# Substitutions in a nanobody against a plant glutaredoxin

The starting design is a nanobody (VHH) that has no reliable modelled placement on its target, a glutaredoxin from a flowering plant (Magnoliopsida). All structures and effects on binding described here come from computation, not measurement.

Target sequence: MAMNKAKELVSTNPVVVFSKTSCPFCVKVKQLLNQLGAKYTTVELDTEKDGGEIQSALHEWTGQRTVPNVFIGGNHIGGCDKTTGMHQEGKLVPLLADAGAVASASASA

Starting nanobody: EVQLVESGGGLVQAGGSLRLFCAASGFDFSTIIMAWLRQAPGKRREWVALINSKGKTIYAKSVKDRFTISRDNAKNTVSLQMNSLKPEDTAIYFCAKYSKRDGLPELSWGQGTQVTVSS

Modelled complex:
């Protein structure tokens, strides 16, 4: 079922971006995550066979119908405005790090 | 009461070094992700470095290999060693603790310490 598929993706991946390939705001979110060196999983709803059903499940689950629909560490973050706003407040990178999603790290020796 | 007190800021010439300190109290320091953020004039606050409870560190690309975050859990302090400073590093530097409220991230930070890098 689409609901179980959405929840499985969110629970097993540090960052999930539900997206459409033609969506400019989806591109903007991906560019931000790339700039930050974050690992993320993309689900392109316009190319998935069950993409409409997944989008309807996300709406039922989170209240959000639109893409991008971003989850970090299993938590629903929101769309482009919420994600970029969280970054502008200095909160996005700590959240990504807490989820294990930031790829550019230095370890102390 | 949570307190984060930054110190060690000042004026330094480009290429120089400076070490910032943060004294923390009022929470269980040893279990918390600590961070340094900075805010340059006319710019938004941005993250600089993070250190988790086990000492693992993450740096912003602009400061990687020049800055080193460290923590002392016995003394409840975080420090930021800043080497090879550039004028672009001029900012107010804030020590911060990371927590969650209702599943969303929350940062608490101190009053900050001014770092000015002259050319």
């Amino acid at each position: 079922m689409a609901m179980n598929k959405a929840k499985e993706l969110v629970s097993t991946n540090p960052v999930v971006v539900f997206s459409k390939t033609s969506c400019p705001f989806c591109v903007k979110v991906k560019q931000l995550l790339n700039q930050l060196g974050a690992k993320y999983t993309t689900v392109e709803l316009d190319t998935e066979k069950d993409g409409g059903e997944i989008q309807s499940a996300l709406h039922e689950w989170t209240g959000q119908r639109t893409v991008p629909n971003v989850f970090i560490g299993g938590n629903h973050i929101g769309g482009c405005d919420k994600t970029t706003g969280m970054h502008q407040e200095g909160k996005l990178v700590p959240l990504l790090a807490d989820a294990g999603a930031v790829a550019s790290a230095s370890a102390s020796a | 009461e949570v307190q984060l007190v930054e110190s060690g800021g000042g004026l330094v010439q480009a290429g120089g070094s400076l070490r910032l300190f943060c004294a923390a109290s009022g929470f269980d320091f040893s279990t918390i992700i600590m961070a340094w953020l900075r805010q340059a004039p006319g710019k938004r606050r941005e993250w600089v470095a993070l250190i988790n409870s086990k000492g693992k560190t993450i740096y912003a690309k602009s400061v990687k290999d020049r800055f080193t975050i460290s923590r002392d859990n016995a003394k409840n302090t975080v420090s930021l060693q800043m080497n090879s400073l550039k004028p672009e590093d001029t900012a107010i530097y804030f020590c911060a603790k990371y927590s969650k409220r209702d599943g969303l991230p929350e940062l608490s930070w101190g009053q900050g310490t001014q770092v000015t890098v002259s050319s």

Residues are numbered sequentially along each chain, not by an antibody scheme. Every substitution is in the nanobody, and each variant is compared with the working design, the best one so far.

## T57N

With T57N in CDR2, the nanobody is predicted to bind about as tightly as before. One small polar side chain replaces another, and neither version has a defined position on the target. The starting sequence remains the working design.

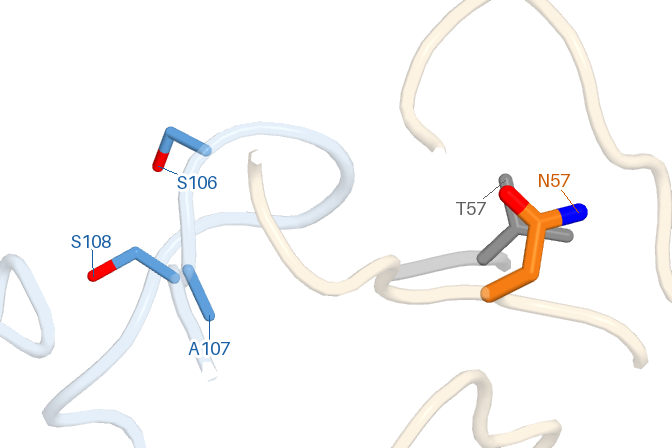
T57N is shown with the old side chain in gray, the new one in orange, and target residues S106, A107 and S108 in blue. Only one of the repeated predictions is pictured each time, with dashes for its possible hydrogen bonds; a bond that most other predictions lack is treated as absent in the text.

## I58L and L104W

Pairing I58L in CDR2 with L104W in CDR3 is expected to give a weaker binder. The first moves a side-chain branch and the second adds a bulky indole. There are no dependable contacts to explain the loss, and both are dropped.

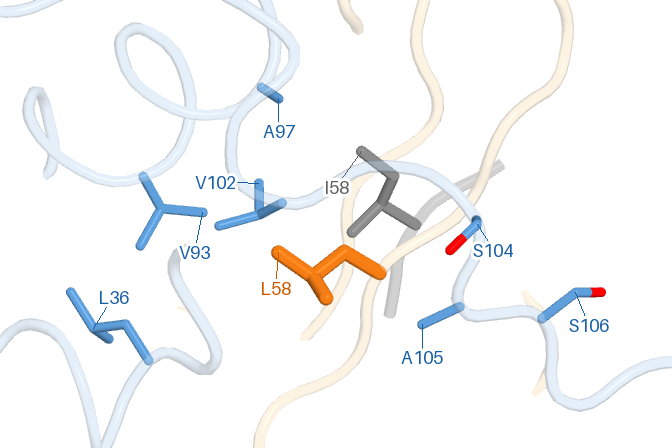
I58L is shown with target residues including V93, A97, V102 and S104.

## Y98M

The CDR3 variant Y98M is predicted to bind more weakly. A flexible thioether replaces an aromatic ring, but the placement is too uncertain to say what is lost. Tyrosine stays.

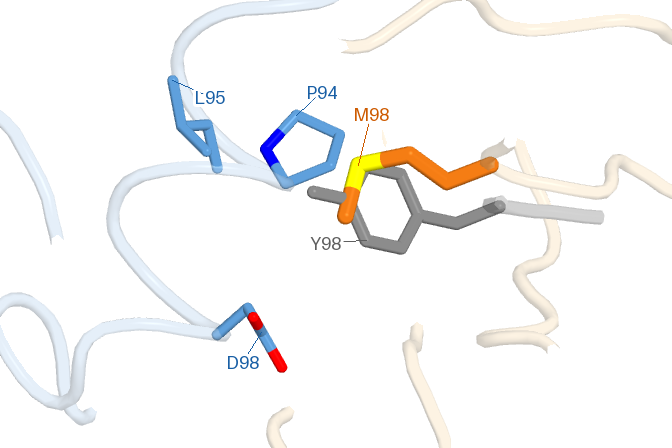
Y98M is shown with target residues P94, L95 and D98.

## L107T

A weaker binder is expected from L107T in CDR3. Threonine is shorter and more polar than leucine, so lost hydrophobic surface is a possible cause, though no reliable structure supports it. Leucine is retained.

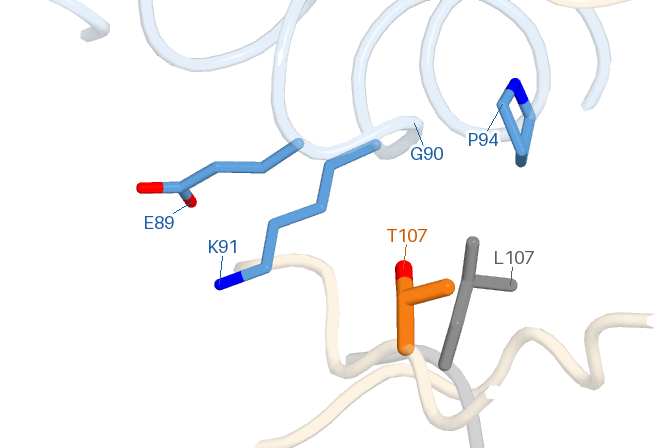
L107T is shown with target residues E89, G90, K91 and P94.

## I58F

With I58F in CDR2, the nanobody is predicted to bind more weakly. A ring replaces a branched aliphatic chain, and the complex remains too poorly defined to explain the result. The working design is unchanged.

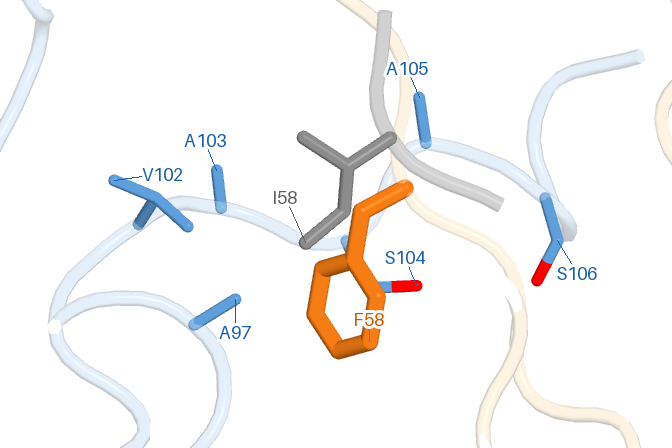
I58F is shown with target residues A97 and V102 through S106.

## I33M

The CDR1 variant I33M is predicted to bind more tightly. The nanobody now takes a defined position, with M33 lying against the target's helical residues P94, A97 and D98. Methionine is longer and more flexible than isoleucine, which may let it mold to the compact proline and alanine side chains. This variant becomes the working design.

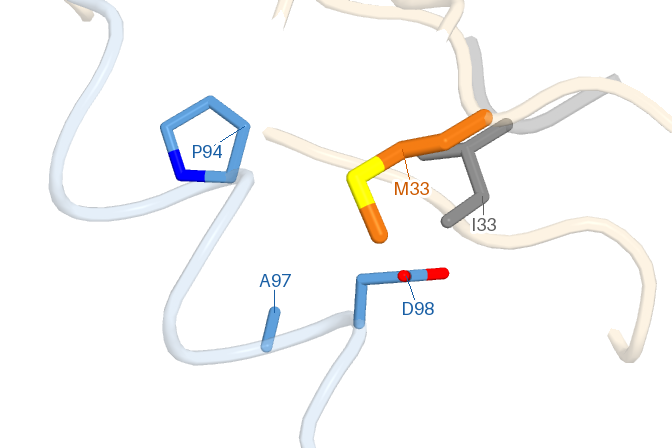
I33M is shown with target residues P94, A97 and D98.

## Y98N and L107I

Together, Y98N and L107I in CDR3 are expected to make a much weaker binder. In the working design, Y98 rests on target P94 and L107 on target K91, whereas the variant loses its defined placement altogether. Removing the ring beside the proline is a plausible cause, but the two effects cannot be separated. Neither substitution is kept.

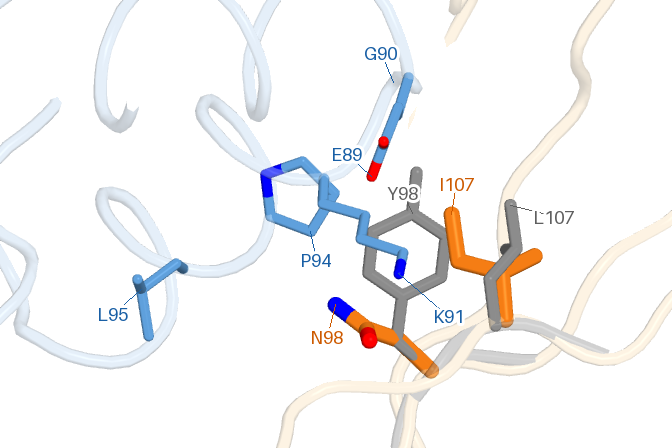
Y98N and L107I are overlaid on the earlier design's pose, with target residues E89, G90, K91, P94 and L95.

## K56R

K56R in CDR2 leaves predicted binding about the same. Lysine touches target S104, while arginine keeps the positive charge but finds no consistent partner. That contact appears to contribute little, and lysine stays.

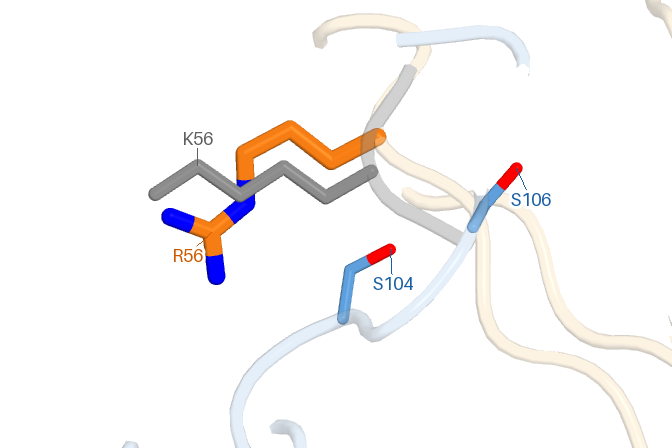
K56R is shown with target residues S104 and S106.

## L50F and Y98H

The variant with L50F in CDR2 and Y98H in CDR3 is predicted to bind far more weakly. Beforehand, L50 sits against target V93 and P94, and Y98 meets the same proline. Afterward, the nanobody cannot be placed reliably. Phenylalanine may crowd this nonpolar patch, or the smaller, more polar histidine may cover it poorly. Both are discarded.

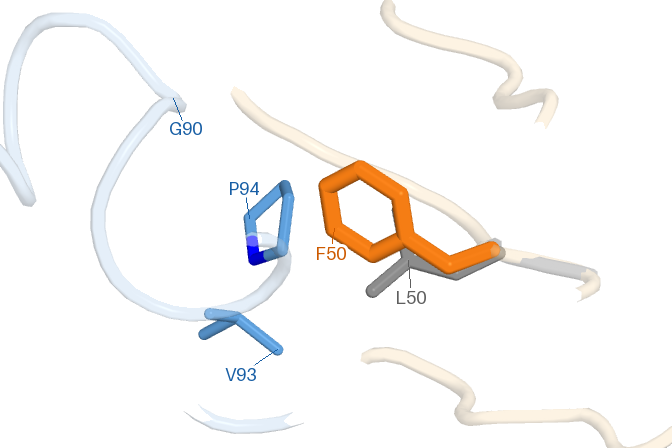
L50F is overlaid on the earlier design's pose, with target residues G90, V93 and P94.

## T57Y and I58Y

With T57Y and I58Y in CDR2, the nanobody is expected to be about as strong a binder as the working design. Y57 keeps threonine's main-chain hydrogen bond to target A105, adds hydrogen bonds to target S104 and the backbone of A105 and A107, and lies along A105 through A107. Y58 keeps isoleucine's contacts with target A97 and V102 and extends to A103 and S104.

Meanwhile, nanobody M33 loses contact with target D98. That loss, or the cost of ordering a probably flexible target tail, may offset the additions. More contacts need not improve a design, and the pair is not adopted.

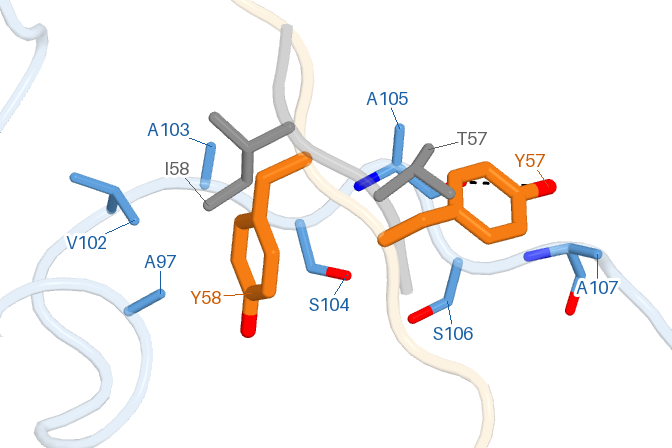
T57Y and I58Y are shown with target residues A97 and V102 through A107.

## Y98F

Y98F in CDR3 is expected to yield a stronger binder. Where tyrosine touches only target P94, phenylalanine covers P94, L95 and D98, although the backbone of nanobody G103 gives up a hydrogen bond to target N75. Removing the hydroxyl probably lets the ring settle more closely on the helix. A preference for a nonpolar six-membered ring also fits the earlier variants containing methionine, asparagine or histidine here. Y98F joins the working design.

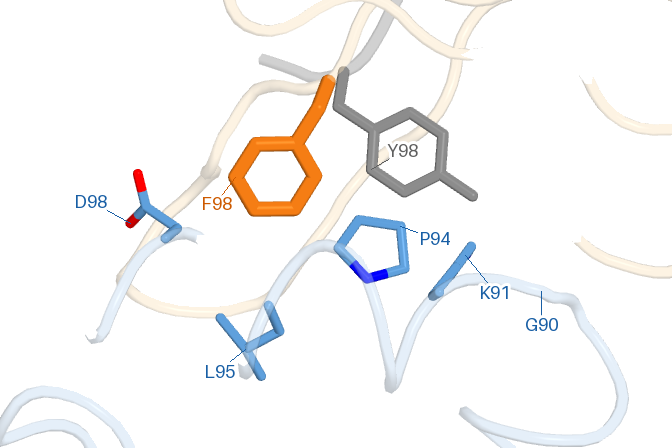
Y98F is shown with target residues G90, K91, P94, L95 and D98.

## K56R again

On the updated working design, K56R is predicted to bind neither more tightly nor more weakly. Lysine now has no persistent contact, and arginine only grazes target S104, apparently too lightly to matter. Lysine is retained.

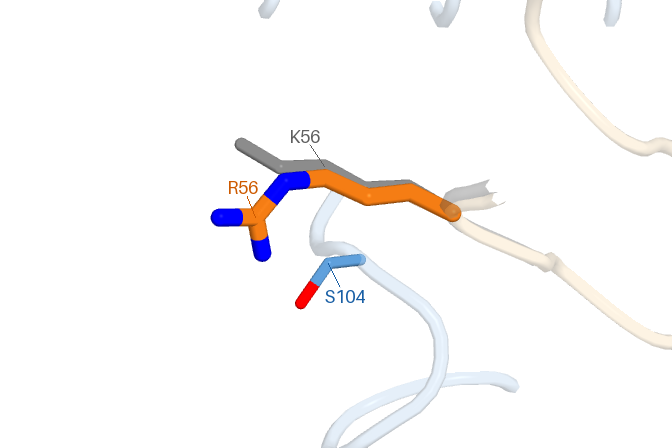
K56R is shown with target residue S104.

## K100L

With K100L in CDR3, the nanobody is predicted to bind more tightly. Lysine's salt bridge to target D98 gives way to a hydrophobic contact between leucine and target L95, and the nanobody shifts. Its R45 and Y59 gain main-chain hydrogen bonds to target A109 and A105, respectively, and its W47 meets target P94. Contacts lapse between R44 and target Q88, L50 and target V93, and F98 and target D98.

An exposed salt bridge competes with water, so burying nonpolar surface may be worth more here, though the gain could also come from the repositioning. K100L is carried forward.

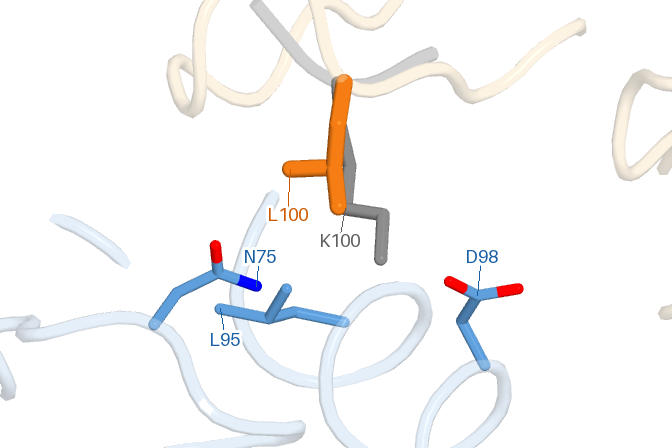
K100L is shown with target residues N75, L95 and D98.

## K56R revisited

Added to the design carrying L100, K56R again leaves predicted binding essentially unchanged. Lysine has no regular partner, whereas arginine hydrogen-bonds to the target backbone at A97 and V102. The cost of immobilizing and desolvating a long, charged side chain may cancel the benefit. The substitution is set aside.

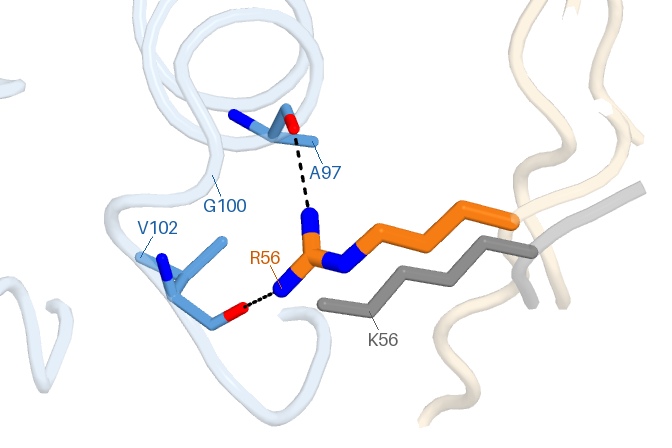
K56R is shown with target residues A97, G100 and V102.

## Y59H

The CDR2 variant Y59H is expected to be a weaker binder. The main-chain hydrogen bond from Y59 to target A105 dwindles to a glancing contact. The nanobody also loses the bond from R45 to target A109, and the packing of W47 on target P94 and L100 on target L95. In exchange, its R44, F98 and P105 touch target Q88, D98 and L95, respectively.

This largely reverses the contact changes that came with K100L, which may explain the loss. The working design keeps tyrosine.

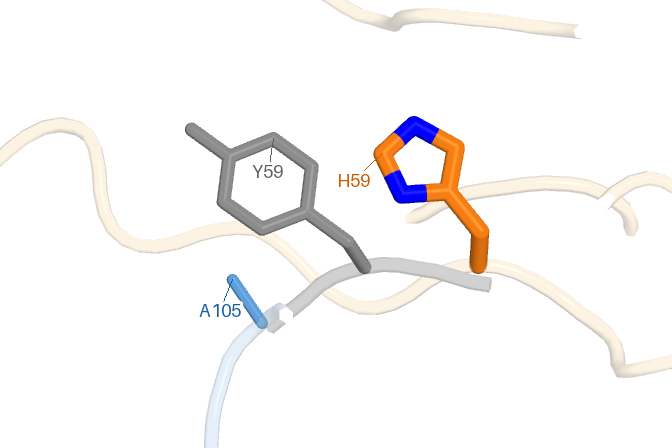
Y59H is shown with target residue A105.

## Y59H and L107F

When Y59H in CDR2 is combined with L107F in CDR3, the variant is predicted to bind more tightly. Leucine's contact with target G90 is replaced by phenylalanine lying on target P94, and the nanobody shifts again. H59 pairs its backbone with target A105 and A107, where tyrosine pairs only with A105.

Nanobody R44 and K56 gain hydrogen bonds to the target backbone at Q88 and V102, respectively, and I58 moves from target S104 to S106. The bond from R45 to target A109 is lost, as is the contact of L100 with target L95.

Since Y59H alone is unfavorable, L107F makes the difference when histidine is present, perhaps because an aromatic face suits the proline ring. L107F is not tested alone, so whether histidine helps in the pair is unknown. Both enter the working design.

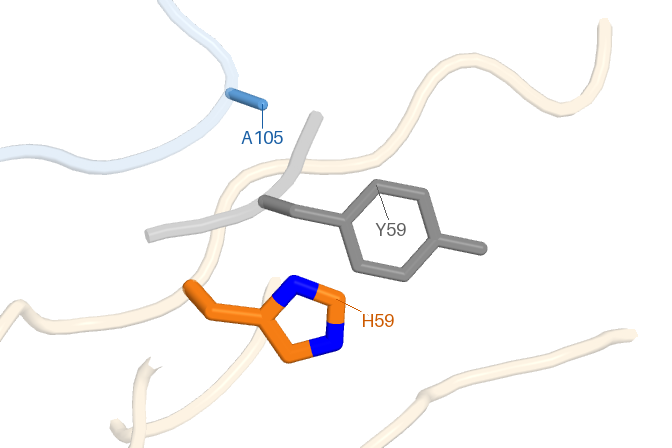
Y59H in the paired variant is shown with target residue A105.

## G103N

G103N in CDR3 gives a variant predicted to bind more weakly. Glycine only brushes target N75, while asparagine rests against it, so the contacts do not explain the loss. The loop may need glycine's backbone freedom. Glycine stays.

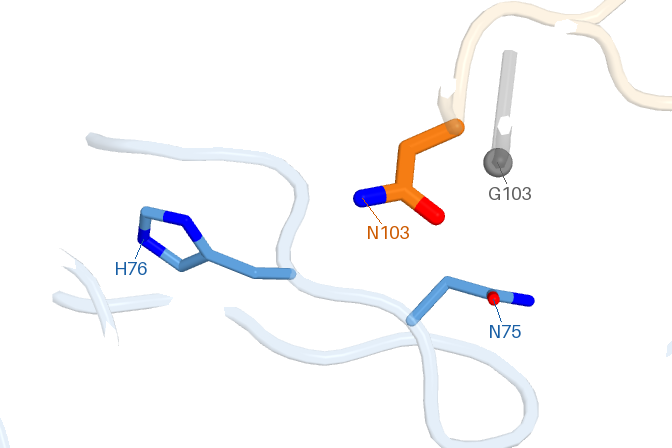
G103N is shown with target residues N75 and H76.

## The final design and what the target wants

The best design carries I33M, Y59H, Y98F, K100L and L107F. It is predicted to bind far more tightly than the starting nanobody, with moderate confidence in the modelled interface.

Final nanobody: EVQLVESGGGLVQAGGSLRLFCAASGFDFSTIMMAWLRQAPGKRREWVALINSKGKTIHAKSVKDRFTISRDNAKNTVSLQMNSLKPEDTAIYFCAKFSLRDGLPEFSWGQGTQVTVSS

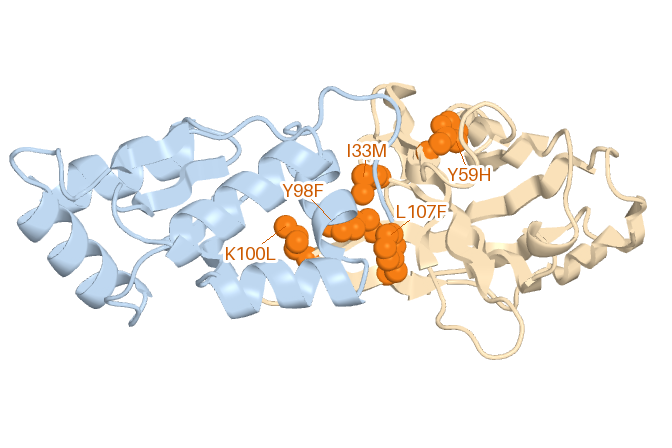
The final complex is shown with the target in pale blue, the nanobody in pale orange and the substituted side chains as orange spheres.

The predictions favor a nonpolar cluster around target P94 and its helical neighbors V93, L95, A97 and D98. The nanobody supplies it with a flexible methionine at 33 and phenylalanines at 98 and 107, supported by W47 and L50, while its P105 meets target M86, K91 and L95. Leucine is preferred to lysine at nanobody position 100, although its direct contact does not persist in the final complex.

The target's C-terminal tail is held largely through its backbone. Nanobody H59 and K61 pair with it main chain to main chain, K56 bonds to the backbone of target V102, and the aliphatic I58 spans helix and tail. Histidine at 59 is supported only alongside F107.

On the nanobody, the predictions disfavor losing the six-membered ring at 98, threonine at 107, phenylalanine at 58 and asparagine in place of G103. They show no clear benefit from the variants that add hydrogen bonds at 56 or 57. What they favor most is well-fitted hydrophobic and aromatic packing on the helix around target P94.